User: The target is a DUF4406 domain-containing protein from the Terrabacteria group: MRLYIAGPMSGYPEFNFPAFHDAARCLRGQGYDVVNPAELETEDTTKCWAFYARRSVGLLVKDCDAVVLLSGWVDSRGALLEAIVARALGLPFYRLVGSSLELCSTEHVDQVIESRLNLLLR

The starting design is a 64-residue minibinder: WREKRIRGIAELAAAQTREERGRAAYNLLLFALELLDNLGDPEAREQFRLLVHQMMEVGRKVSQ

In silico complex, binder last:
């Protein structure tokens, strides 16, 4: 089972990379295969988010089976787009609570997407 | 933009394999990024809202 980590980066200290790396370490330690976008973005920091989004979402649509949502994902335009794409693919969503994955209902994810869409388009 | 949204959603809805759905969804992400660069235009705002709703609707059917 390959997990894609989605969460906020811009506007956070160190682009929130520590949170991404901690989640990846935790999940890999449990035997999951993990795509961690923060590992991809360390290659060239001069590119805009849209460049990295194209690369990381390419991996999401190709090989990932589920999305793991980090705390604060609802405030991230990037995580919103990732969630919309994963939702279109019918992928399940989880939250990492401590060291445990907790399934997010698709209804809850849809409600959050709708709410953030309305805020984005104000 | 309306024609691109309609064509892209039709491709997503017609997809029968994970590879087809992934390709269609990725192309729609690229279109979404184009719309986001243009949100000052009311048409782009309307198309982005419709795009998101339609992608989620297709996803609900896949999840069943």
């Amino acid at each position: 089972m390959r997990l894609y980590i989605a969460g906020p980066m811009s506007g956070y200290p160190e682009f929130n990379f520590p949170a991404f790396h901690d989640a990846a370490r935790c999940l890999r330690g449990q035997g999951y295969d993990v795509v961690n976008p923060a590992e991809l973005e360390t290659e060239d920091t001069t590119k805009c988010w849209a460049f990295y989004a194209r690369r990381s979402v390419g991996l999401l649509v190709k090989d990932c089976d589920a999305v793991v949502l980090l705390s604060g994902w609802v405030d991230s335009r990037g995580a919103l787009l990732e969630a919309i794409v994963a939702r279109a693919l019918g992928l399940p969503f989880y939250r990492l609570v401590g060291s445990s994955l907790e399934l997010c209902s698709t209804e809850h994810v849809d409600q959050v997407i709708e709410s953030r869409l309305n805020l984005l388009l104000r | 933009w309306r024609e691109k949204r309609i064509r892209g959603i039709a491709e997503l809805a017609a997809a029968q394999t994970r590879e087809e759905r992934g390709r269609a969804a990725y192309n729609l992400l690229l279109f979404a990024l184009e719309l986001l660069d243009n949100l000052g235009d009311p048409e782009a705002r309307e198309q982005f809202r419709l795009l998101v709703h339609q992608m989620m609707e297709v996803g609900r059917k896949v999840s069943q």

Where do they meet?

Reply: The binder's second and third helices cover a largely helical site. The target offers a hydrophobic surface that includes Val57, Leu81, Ile84, Val85, Leu117 and Leu121, bordered by charged residues such as Arg54, Arg87, Asp110 and Glu114. All structures and binding outcomes here come from a computer model that scores the interface, and none is measured. Each variant is compared with the parent, meaning the best design so far.

User: What happens with Y26R and L29A together?

Reply: The binder's Tyr26 lies against the target's Arg54, Val57, Gly58 and Val61 and hydrogen-bonds to the Arg54 backbone, while Leu29 touches Val57, Leu81 and Val85. The variant ranks about level, so the parent stays. Arg26 keeps Val57 and Val61, and Ala29 only Val57. The binder's Leu33 picks up Leu81, which may partly compensate.

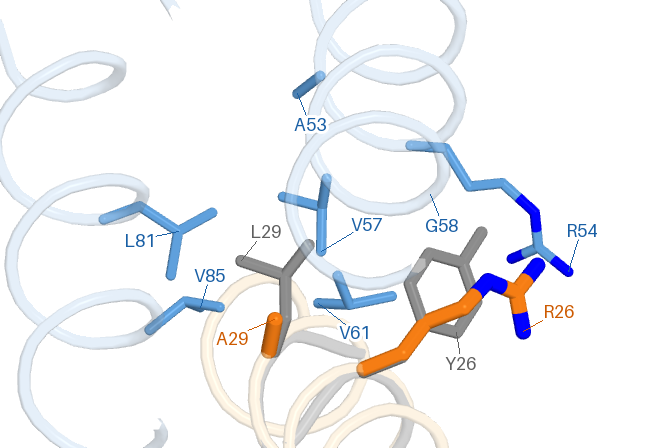
Y26R and L29A near the target's Arg54, Val57, Val61 and Val85, with old side chains gray, new ones orange and target residues blue. Each close-up shows one of several predicted models, with close polar atoms joined by dashes; some don't hold up in repeat predictions, and the text doesn't count them.

User: What about M56L?

Reply: Met56, on the binder's third helix, rests on the target's Asp110 and Ile113. This swap ranks higher and becomes the parent. Leu56 keeps both contacts and adds Arg87 and Glu114, and the binder's Arg60 gains a salt bridge to Glu114. Branched leucine probably fits more snugly among the carbon portions of these side chains.

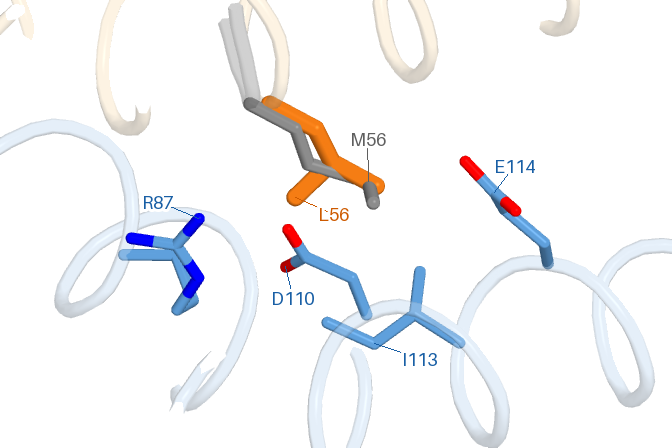
M56L with the target's Arg87, Asp110, Ile113 and Glu114.

User: How does F48Y fare?

Reply: The binder's Phe48 sits among the target's Leu81, Leu120 and Leu121. The ranking hardly moves, and phenylalanine stays. Tyr48 trades Leu81 for Leu117, so the ring seems to find comparable packing despite its added hydroxyl.

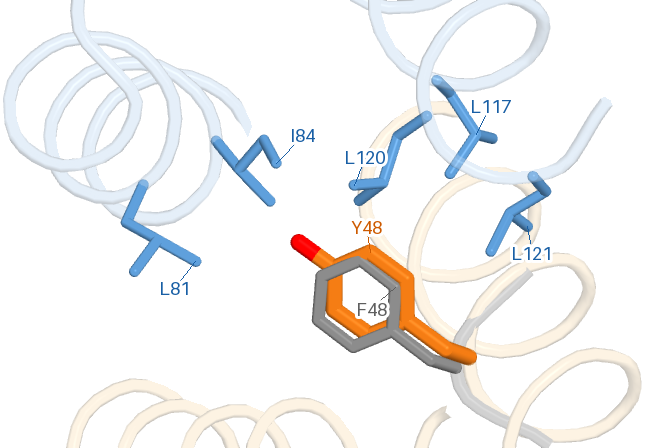
F48Y with the target's Leu81, Leu117, Leu120 and Leu121.

User: And M55L?

Reply: Met55 of the binder contacts the target's Ile84 and Ala88. The variant is inferior by the score and is dropped. Leu55 touches the same two residues, so the contacts don't explain the loss. Methionine's flexible, unbranched chain may simply fit this spot better.

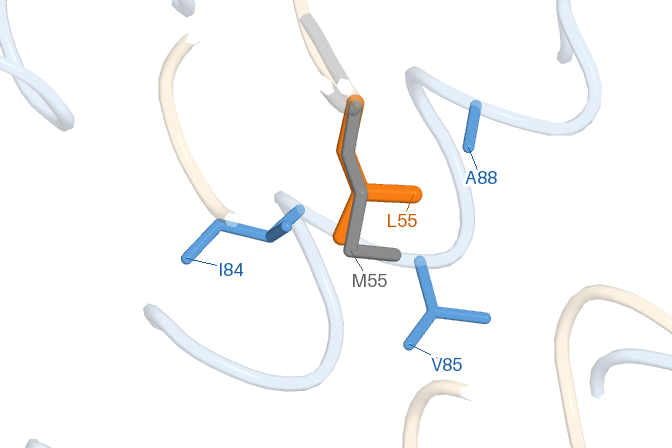
M55L with the target's Ile84, Val85 and Ala88.

User: What does L29F do?

Reply: In the parent, Leu29 on the second helix touches the target's Val57 and Val85. Phenylalanine ranks higher and is carried forward. It holds both valines and extends to Ala53 and Arg54, suggesting that the ring covers surface leucine leaves open. The gain comes even though the binder's Arg60 loses its bridge to Glu114.

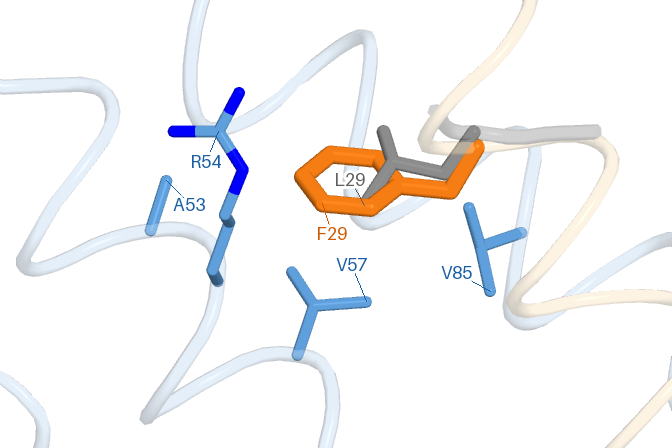
L29F with the target's Ala53, Arg54, Val57 and Val85.

User: Suppose L30D is combined with V52I?

Reply: The binder's Leu30 leans on the target's Arg54, and Val52 on Ile84 and Leu117. The pair ranks lower, and neither is kept. Asp30 forms a salt bridge with Arg54 and Ile52 keeps valine's partners, but Tyr26 loses its hydrogen bond to the Arg54 backbone. The bridge may be a poor trade for nonpolar packing, or isoleucine may crowd its site; the two effects can't be separated.

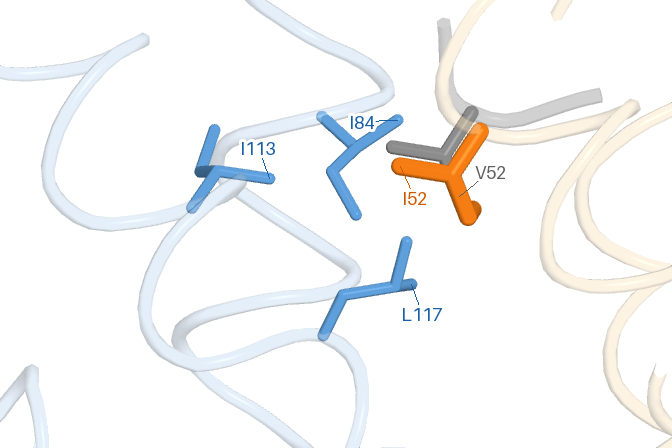
V52I with the target's Ile84, Ile113 and Leu117.

User: What about W1M with V62I?

Reply: Trp1, at the binder's tip, has no stable contact with the target, and Val62, late in the third helix, only grazes the target's Leu89 and Gly90. This variant is superior by the score, so both swaps enter the parent. Met1 also makes no lasting contact, Ile62 additionally brushes Ala88, and Arg60 regains its bridge to Glu114. These small changes don't clearly explain the gain, and neither swap can be credited alone.

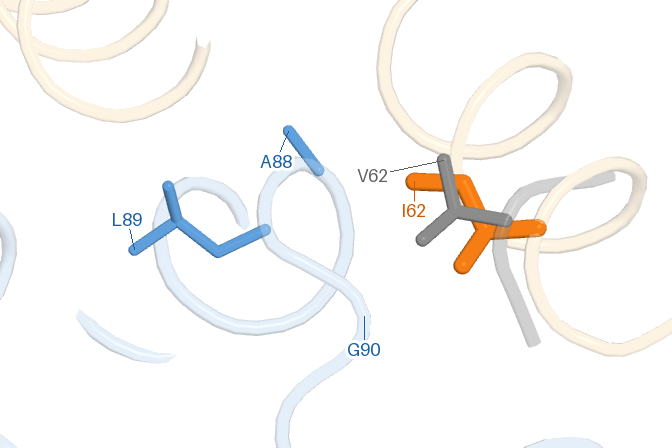
V62I with the target's Ala88, Leu89 and Gly90.

User: How about R18A and F29V?

Reply: The binder's Arg18 hydrogen-bonds to the backbone of the target's Leu60, Val61 and Cys64, while Phe29 spans Ala53, Arg54, Val57 and Val85. Together the swaps rank lower and are discarded. Ala18 loses hold of the target, Val29 reaches only the two valines, and Tyr26's backbone hydrogen bond disappears. Losing a polar anchor, losing the ring's coverage, or both could be responsible.

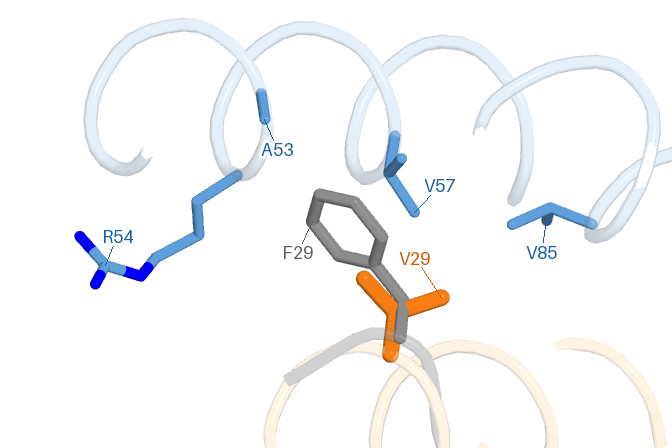
F29V with the target's Ala53, Arg54, Val57 and Val85.

User: What if F48Y is paired with I62D?

Reply: Phe48 meets the target's Leu81, Leu120 and Leu121, and Ile62 skims Ala88, Leu89 and Gly90. The result is roughly a tie, leaving the parent in place. Tyr48 touches Leu117 and Leu121, while Asp62 lightly contacts Leu89 and Gly90. Position 62 is probably exposed enough to accept a charge.

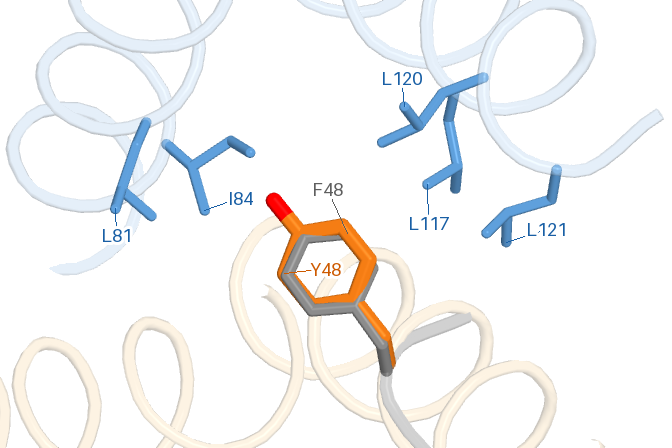
F48Y with the target's Leu81, Leu117, Leu120 and Leu121.

User: And I62A alone?

Reply: Ile62 has only those glancing contacts with the target's Ala88, Leu89 and Gly90. Alanine ranks much the same and is not adopted. It makes no persistent contact, which suggests that this side chain contributes little to predicted binding.

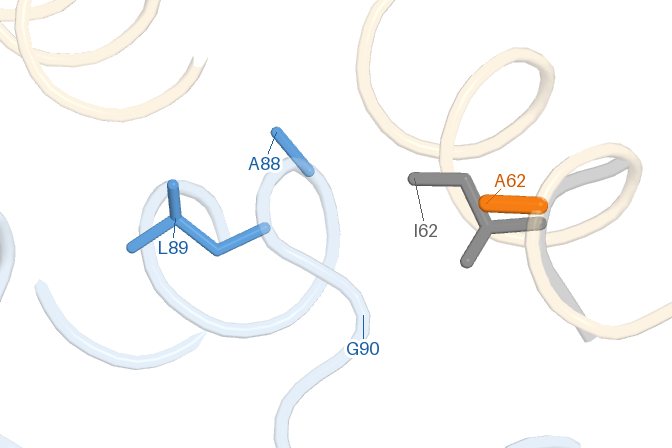
I62A with the target's Ala88, Leu89 and Gly90.

User: What does L39K change?

Reply: Leu39, in the loop between the binder's second and third helices, touches the target's Leu121. By the score there is little difference, so leucine remains. Lys39 keeps Leu121, lies along Arg122 and hydrogen-bonds to its backbone, but also comes near the positively charged Arg77. The added contacts and the repulsion may cancel.

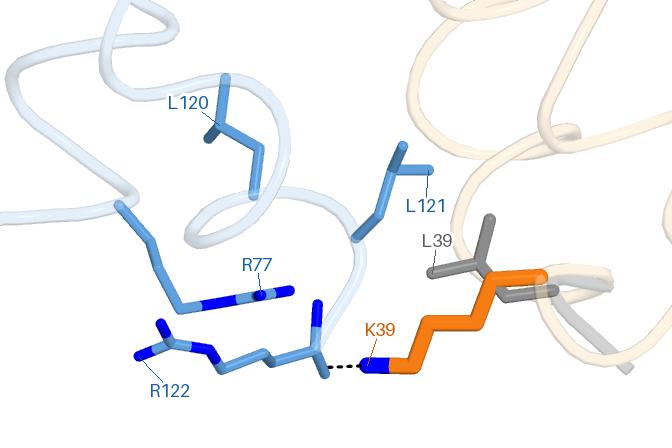
L39K with the target's Arg77, Leu120, Leu121 and Arg122.

User: How does F48Y do by itself on this parent?

Reply: Phe48 still packs against the target's Leu81, Leu120 and Leu121. The variant ranks on a par with the parent, which is retained. Tyr48 now contacts Leu117 and Leu120, while the binder's Phe29 and Ala32 pick up Leu81. This leucine patch appears to accommodate either ring.

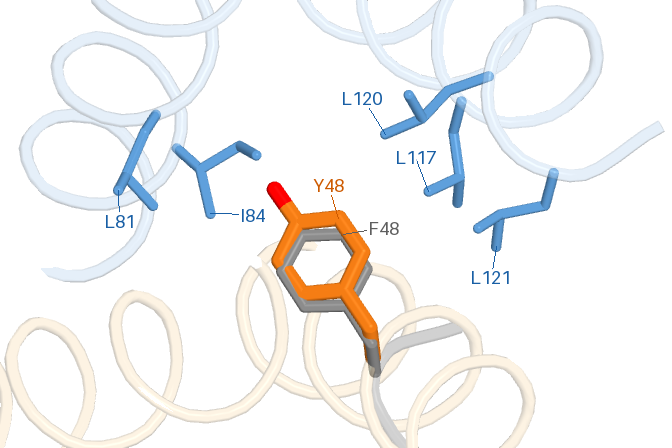
F48Y with the target's Leu81, Leu117, Leu120 and Leu121.

User: What about L56H?

Reply: Leu56 nestles among the target's Arg87, Asp110, Ile113 and Glu114. Histidine ranks far lower and is rejected. His56 hydrogen-bonds to Asp110 but loses the other three partners, and the binder's Arg60 loses its salt bridges to Asp110 and Glu114. New hydrogen bonds from the binder's Gly59 and Ser63 to Arg87 don't make up for it. Despite the surrounding charges, this spot likely needs a nonpolar side chain that reaches Ile113.

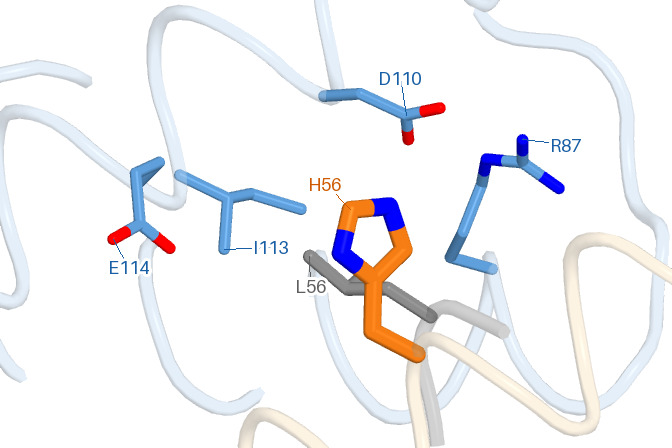
L56H with the target's Arg87, Asp110, Ile113 and Glu114.

User: And L36M?

Reply: Leu36, on the second helix, rests on the target's Leu81. The ranking is essentially unchanged, and the parent stands. Met36 makes only faint contact with Arg77, Leu81 and Leu120. The binder's Phe29 gains Leu81 as Phe48 loses it, so the packing seems merely redistributed.

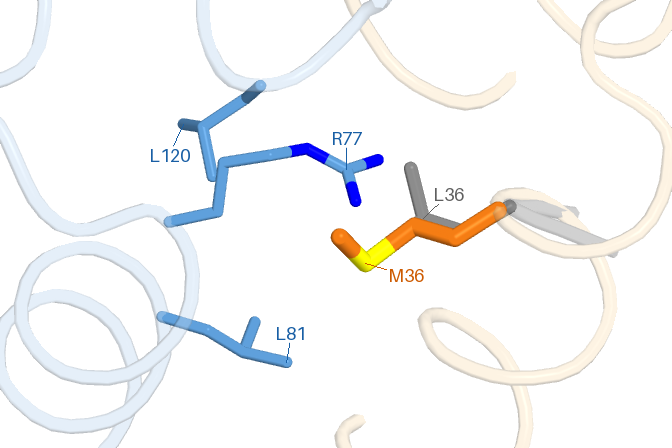
L36M with the target's Arg77, Leu81 and Leu120.

User: How does L39V compare?

Reply: Leu39's one partner on the target is Leu121. Valine comes out about even and is not carried forward. It preserves that contact, as lysine does, so this loop position seems to need only enough carbon surface to meet Leu121.

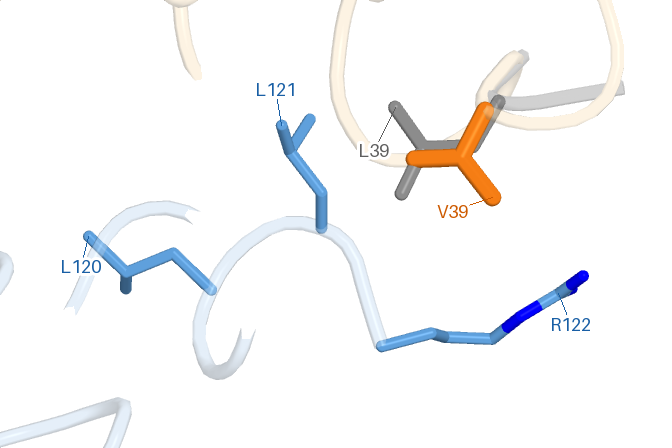
L39V with the target's Leu120, Leu121 and Arg122.

User: What happens with R45A?

Reply: Arg45, on the third helix, lies against the target's Leu121 and hydrogen-bonds to its backbone. Alanine is inferior by the score, so arginine stays. Ala45 scarcely reaches Leu121, and Arg60's bridge to Glu114 also goes. Arginine probably helps secure the end of the target's helix, supplying both packing and a hydrogen bond.

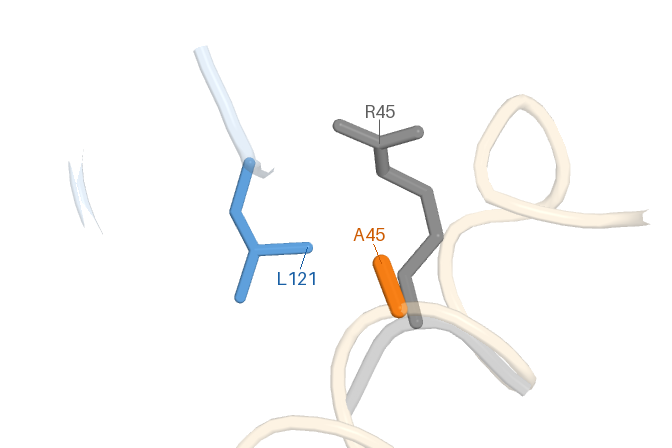
R45A with the target's Leu121.

User: Which design is best overall?

Reply: The one carrying W1M, L29F, M56L and V62I ranks far higher than the start, and its interface is predicted with confidence: MREKRIRGIAELAAAQTREERGRAAYNLFLFALELLDNLGDPEAREQFRLLVHQMLEVGRKISQ

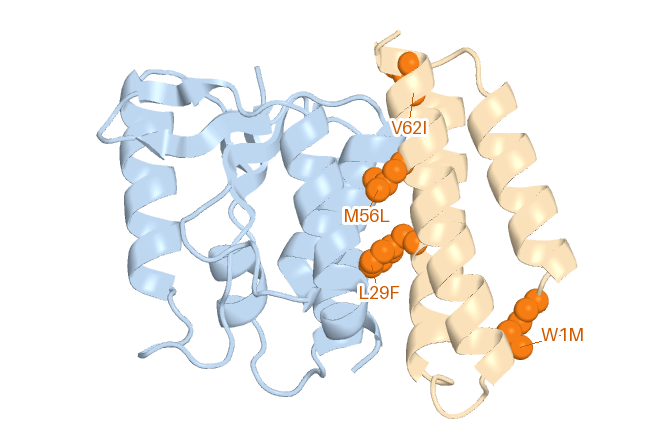
The final complex, with the target pale blue, the binder pale orange and side chains that differ from the start as orange spheres.

User: So what does this target want from a binder?

Reply: The predictions favor well-fitted nonpolar side chains with arginines at the edges. On the binder, they prefer phenylalanine to leucine at 29, covering the target's Ala53, Arg54, Val57 and Val85. They favor leucine at 56 beside Ile113, and methionine at 55 against Ile84 and Ala88. Either phenylalanine or tyrosine serves at 48 on the leucine patch.

Arg45 is worth keeping for its hold on the target's Leu121. Arg18, which bonds to the target's backbone, and Arg60, which pairs with Asp110 and Glu114, also look useful, though neither is tested alone. Binder positions 36, 39 and 62 tolerate the swaps tried.

The predictions argue most strongly against histidine at 56, and also against leucine at 55, alanine at 45, and the pairs L30D with V52I and R18A with F29V. Here, a new hydrogen bond or salt bridge is no guarantee of better predicted binding, especially when it replaces nonpolar packing.